The surface this nanobody covers lies on an inhibitor I9 domain-containing protein from leotiomyceta. It is made of loops and short stretches of strand, takes in the end of the chain, and mixes charged side chains with hydrophobic ones.

Target sequence: MADRVKVRYTYNTVEDFEQFNEQLREIIQQDTGEDAWIETRSLPPIGFSPPLSAEGVQKLKGLSGVRVEEIPDYE

Starting nanobody: QLQLVESGGGLVQAGGSMRLSCAASGTVEFLSMGWHRQAPGKQRELVAKIFLGEPSYDDSVKGRFTISRDNTKNTVYLQMNSLKVEDTAVYYCAARTVYDIYRRYWGQGTQVTVSS

Here is the predicted structure of the unmutated complex.
């Protein structure tokens, strides 16, 4: 199986969060089967996804106003 | 600025147990918190971590060490059981925050010495 990665996502503005949150959550849910994951309580929130496929990551990156970074898993 | 302070180290006989604590200053949300160790003449190695809420362990300590976290106190613990002489090392707390996923903060270290 191809490796999956966890990402941190942020929104550029509160308006971007309002516009894209449902779409973003649907992408993650469909890719991972999870309906909950870690988000900060800030507005806009910062989110930390479950492990996503490469396709899932690209779909998130396609959302205007959403920034996506892979979380390094080194310690 | 985040500061990490370890406590709980010392001298223990092989087969014994010891609990390390790491208290974090400030009000921060953590991406990961964990423990590394460095024995004399060796490279620092990951022992255990909690990453996005999921604990993981180096194979050498599985079944003997347990990492846990108290979010109300911003404290992570390492319960070390069935200690071996090979566990002798300086143990370091490490953390990354949700706000800077590339920066790792380190504590000062606490010595654990396991005598035979």

Every structure and every change in binding described here comes from computation, not measurement. Residues are numbered sequentially along each chain, without an antibody numbering scheme. Each variant is built on the current lead, initially the starting nanobody, and compared with it.

## Variant 1

What happens when the binder takes K49H in CDR2 and Y99I in CDR3, two of its binding loops?

Prediction: Predicted affinity falls, so the starting design stays. Neither molecule can be placed reliably on the target, which leaves no contacts to explain the difference.

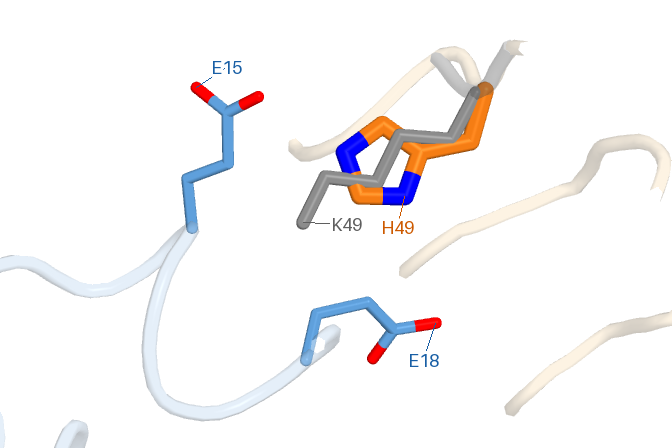
K49H near target E15 and E18, with the old binder overlaid on the new pose; close-ups show old side chains gray, new ones orange and target residues blue. In every panel, a dashed line is a polar contact in that particular model; a bond that most other predictions lack is treated as absent in the text.

## Variant 2

How does the binder respond to R96V and R104H in CDR3?

Prediction: It is predicted to bind more tightly, and this variant becomes the current lead. A credible pose emerges, with both new side chains against target Y74. They may suit that aromatic ring better than two long, charged arginines, though their contributions cannot be separated.

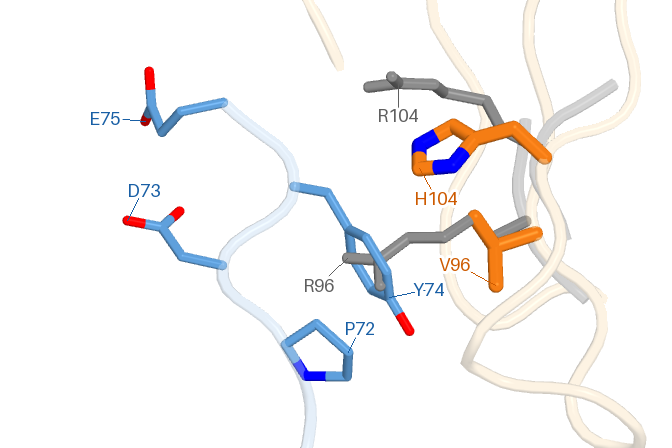
R96V and R104H beside target P72, D73, Y74 and E75.

## Variant 3

Staying in CDR3, what do V98I and D100L do?

Prediction: Predicted affinity falls sharply. In the lead, binder V98 rests against target F48 and makes a backbone hydrogen bond to target R8, which binder D100 only grazes. The variant has no dependable pose, so the cause could be added bulk, lost charge or both.

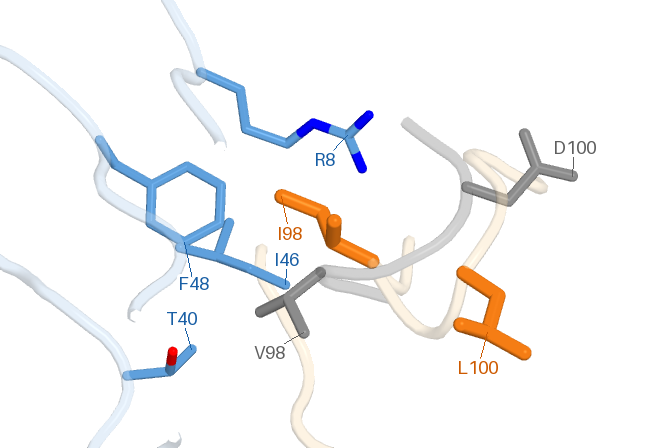
V98I and D100L overlaid on the earlier pose, with target R8, T40, I46 and F48.

## Variant 4

What if two binder positions become methionine, through K49M and I101M?

Prediction: The predicted effect is strongly negative. The lead's K49 hydrogen-bonds to the backbone of target Y74. Its I101 lies against target R8, I71 and P72 and makes a backbone hydrogen bond to Y74. Methionine lacks lysine's hydrogen-bond donor, a plausible cost, but the new pose is too uncertain to confirm it.

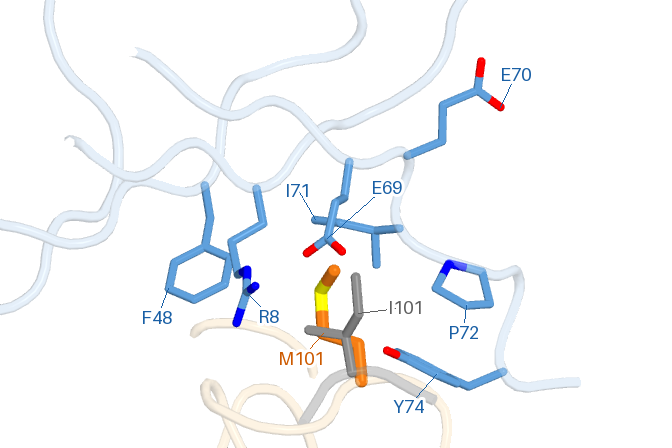
I101M overlaid on the earlier pose, among target residues including R8, I71, P72 and Y74.

## Variant 5

How do two aromatic substitutions, L31Y in CDR1 and I101W in CDR3, fare?

Prediction: This variant is predicted to bind far more weakly. Binder L31 touches target F48 and Y74 in the lead, and I101 already has several close neighbours. Large rings may crowd either site, although no reliable pose remains to inspect.

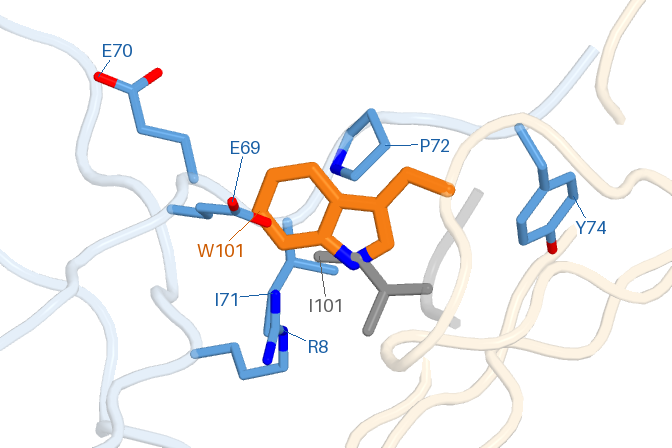
I101W with target R8, E69, E70, I71, P72 and Y74.

## Variant 6

What would you expect from L52I in CDR2 together with D100Q?

Prediction: Predicted affinity falls steeply. The lead's L52 makes hydrophobic contact with target I38 and F48, while its D100 brushes target R8. One substitution moves a branch toward the backbone and the other removes a charge. With the variant's placement unresolved, contacts cannot tell us which matters.

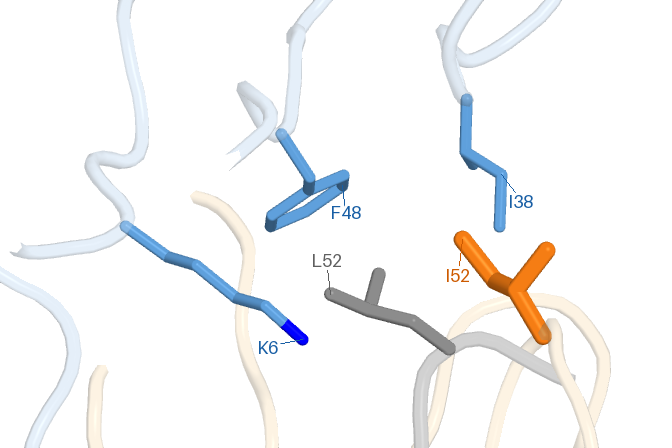
L52I overlaid on the earlier pose, beside target K6, I38 and F48.

## Variant 7

Suppose two CDR2 neighbours grow, through F51Y and L52W. What follows?

Prediction: Much weaker binding is predicted. In the lead, F51 sits against target K6, I71 and Y74, and L52 covers target I38 and F48. An extra hydroxyl or a bulky indole may not fit there, but the variant yields no trustworthy pose.

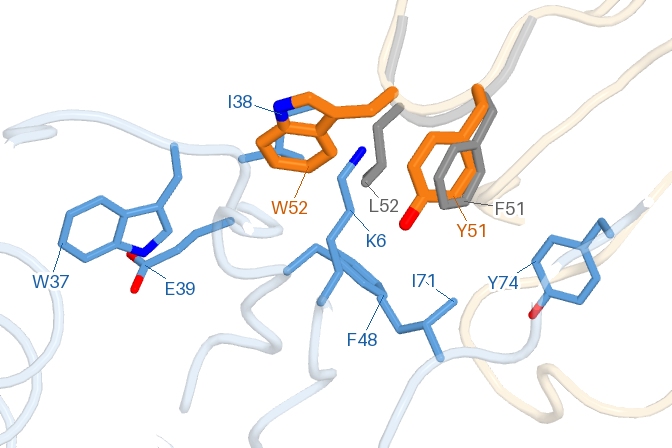
F51Y and L52W overlaid on the earlier pose, near target K6, I38, F48, I71 and Y74.

## Variant 8

And if L52W is paired with K49V?

Prediction: The predicted effect is again strongly negative, and the pose uncertain. Valine's side chain cannot replace the hydrogen bond from binder K49 to target Y74, and tryptophan may be oversized for target I38 and F48. Neither pairing isolates L52W.

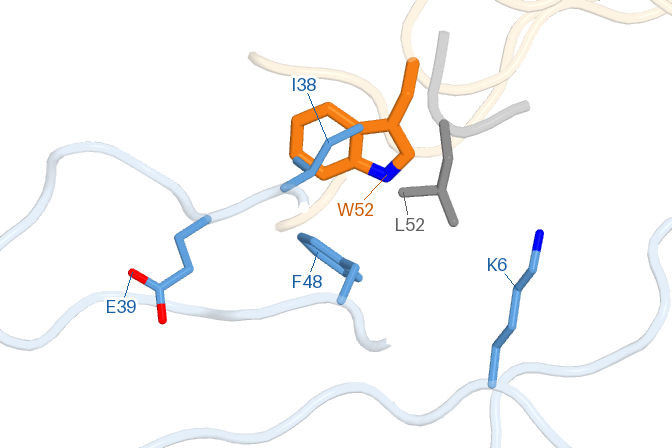
L52W overlaid on the earlier pose, with target K6, I38, E39 and F48.

## Variant 9

What comes of removing one hydroxyl from CDR1 with S32A?

Prediction: Predicted affinity rises, and S32A joins the current lead. Serine lies against target Y74, whereas alanine hardly reaches it, so more contact is not the explanation. Perhaps the smaller residue gives the ring room, or avoids burying a polar group.

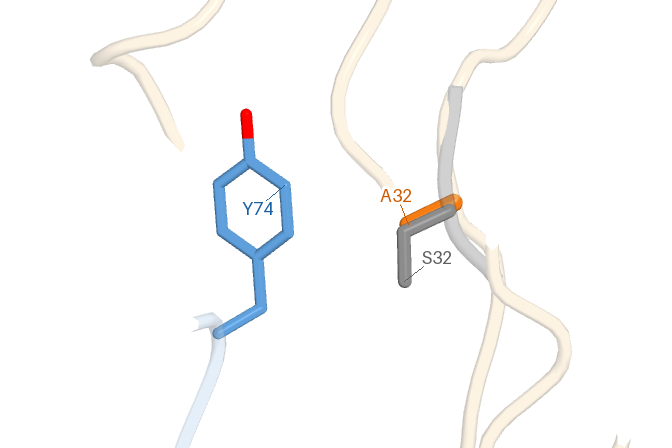
S32A beside target Y74.

## Variant 10

Which way do Y102K and H104R, both adding positive charge to CDR3, move the result?

Prediction: The variant is predicted to bind more tightly, and both substitutions are carried forward. Binder Y102 touches target P72; K102 instead lies along target E69 and forms a salt bridge with it. Position 104, arginine once more, trades contact with target Y74 for a hydrogen bond to the backbone of target E75.

Elsewhere, binder I101 gains contact with target E69, and binder V98 leaves target T40. Positive charge plausibly suits this acidic stretch, but the credit belongs to the pair.

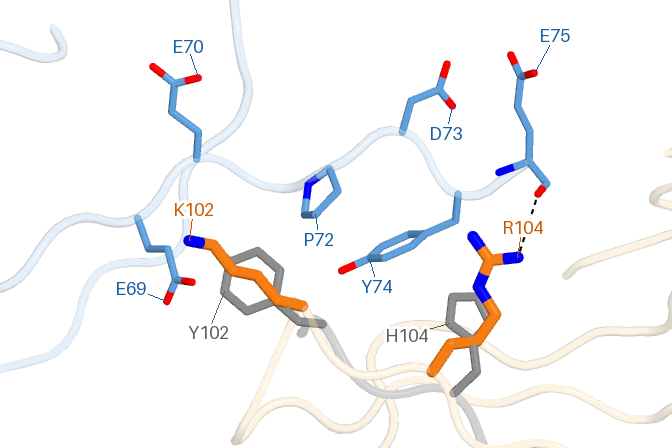
Y102K and H104R with target E69, E70, P72, D73, Y74 and E75.

## Variant 11

What about a charge reversal in CDR1, E29R, combined with L52N?

Prediction: Predicted affinity falls a long way. Binder position 29 touches target T40 with either charge, while N52 keeps target I38 but loses F48. That points tentatively to the lost hydrophobic contact, without clearing the charge reversal.

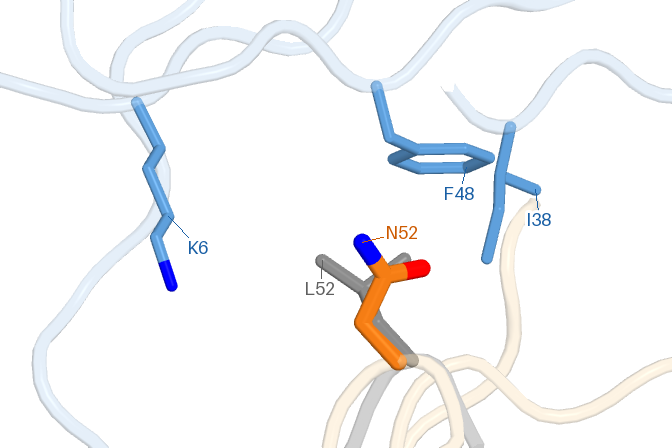
L52N beside target K6, I38 and F48.

## Variant 12

How do L52M and I101L, which keep both binder sites hydrophobic, compare with the lead?

Prediction: The predicted effect is negative. Both residues retain their partners, and M52 even adds target K6. However, binder K102 loses its packing and salt bridge with target E69, suggesting that a conservative substitution can cost a neighbour its contact.

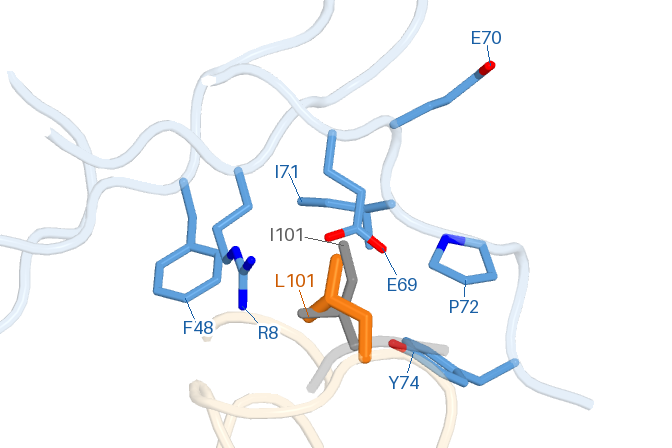
I101L among target residues including R8, E69, I71, P72 and Y74.

## Variant 13

What does K49Y do on its own?

Prediction: The nanobody is predicted to bind much more weakly. Tyrosine lies against target Y74 and E75 but gives up lysine's hydrogen bond to the Y74 backbone. Binder L31 also loses touch with Y74, binder I101 loses its hydrogen bond to it, and binder R104 switches from the E75 backbone to that of Y74. Lysine thus appears to hold the target's tail in place for several partners.

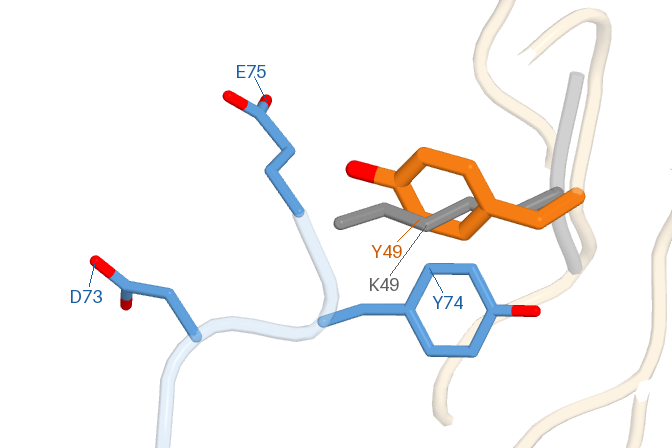
K49Y beside target D73, Y74 and E75.

## Variant 14

What is the effect of putting a charge into CDR1 with L31R?

Prediction: There is a large fall in predicted affinity. Leucine contacts the rings of target F48 and Y74, while the arginine variant has no well-defined pose. A long, charged side chain is probably a poor match for this hydrophobic spot.

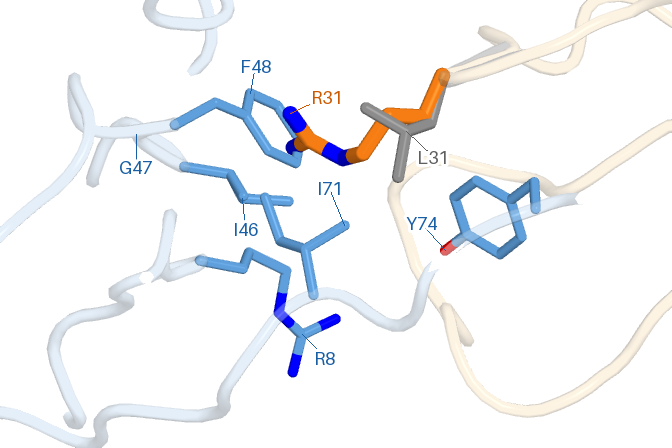
L31R overlaid on the earlier pose, near target R8, I46, F48, I71 and Y74.

## Variant 15

Where do A32L and L52I leave the binder?

Prediction: It is predicted to bind more weakly. L32 presses on target Y74, which alanine only skims, and I52 keeps target I38 but loses F48. Crowding at the first site or lost packing at the second could be responsible.

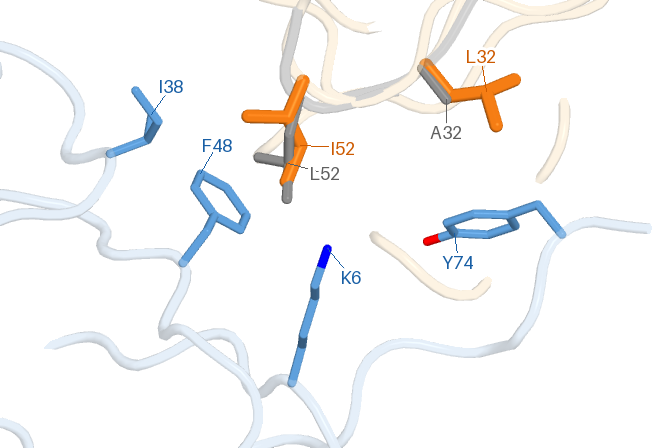
A32L and L52I with target K6, I38, F48 and Y74.

## Variant 16

What happens with L52T alone?

Prediction: Predicted affinity falls markedly. The shorter, more polar threonine reaches target I38 but not F48. Binder K102 also loses its salt bridge to target E69, although binder V98 regains target T40. Asparagine and isoleucine miss F48 too, so reach is probably part of leucine's value.

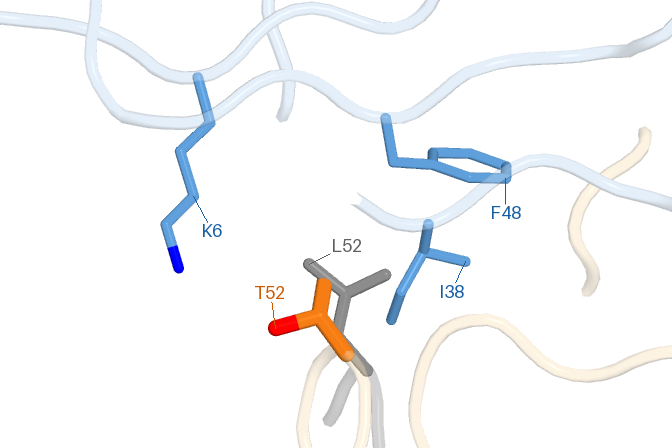
L52T beside target K6, I38 and F48.

## Variant 17

How does L31F, an aromatic ring next to the target's own rings, fare?

Prediction: The predicted effect is strongly negative. Leucine's contacts with target F48 and Y74 give way to an unreliable pose. Phenylalanine is hydrophobic too, so size or shape is the likely problem, consistent with the tyrosine and arginine variants at this position.

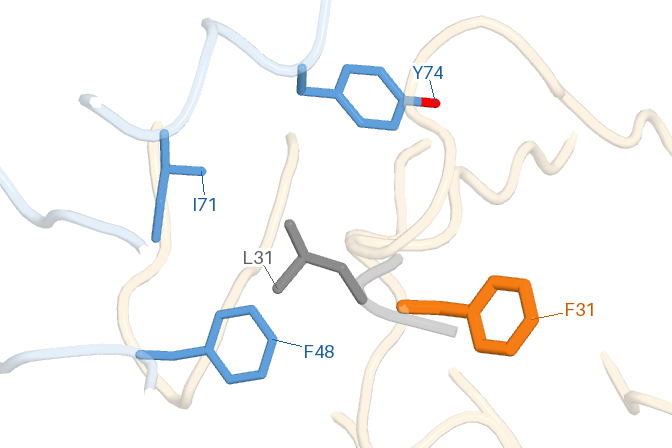
L31F with target F48, I71 and Y74.

## What this target wants

The best design is variant 10, which differs from the start by S32A, R96V and Y102K, position 104 having returned to arginine. It is predicted to bind far more tightly than the start, with moderate confidence in the modelled interface.

Final nanobody: QLQLVESGGGLVQAGGSMRLSCAASGTVEFLAMGWHRQAPGKQRELVAKIFLGEPSYDDSVKGRFTISRDNTKNTVYLQMNSLKVEDTAVYYCAAVTVYDIKRRYWGQGTQVTVSS

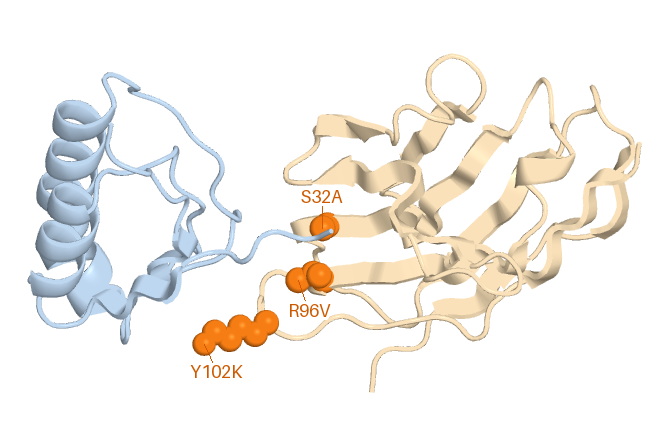
The whole final complex, with the target pale blue, the binder pale orange and side chains that differ from the start as orange spheres.

The predictions favor a binder that surrounds target Y74 with hydrophobic side chains, here L31, F51 and V96, while keeping position 32 small. They favor leucine at binder positions 31 and 52, which join V98 against target F48. Along the target's acidic end they favor long, basic residues: binder K49 and R104 hydrogen-bond to the backbone, and K102 pairs with target E69. CDR3 also supplies backbone hydrogen bonds, from V98 and Y99 to target R8 and from I101 to target Y74, though none of those three binder positions is varied alone.

The predictions argue against bulky or charged residues at binder position 31, short polar ones at 52, and trading the hydrogen bond of K49 for aromatic packing. Extra contact is not enough on this surface: the side chains favored are those that fit while leaving their neighbours' interactions intact.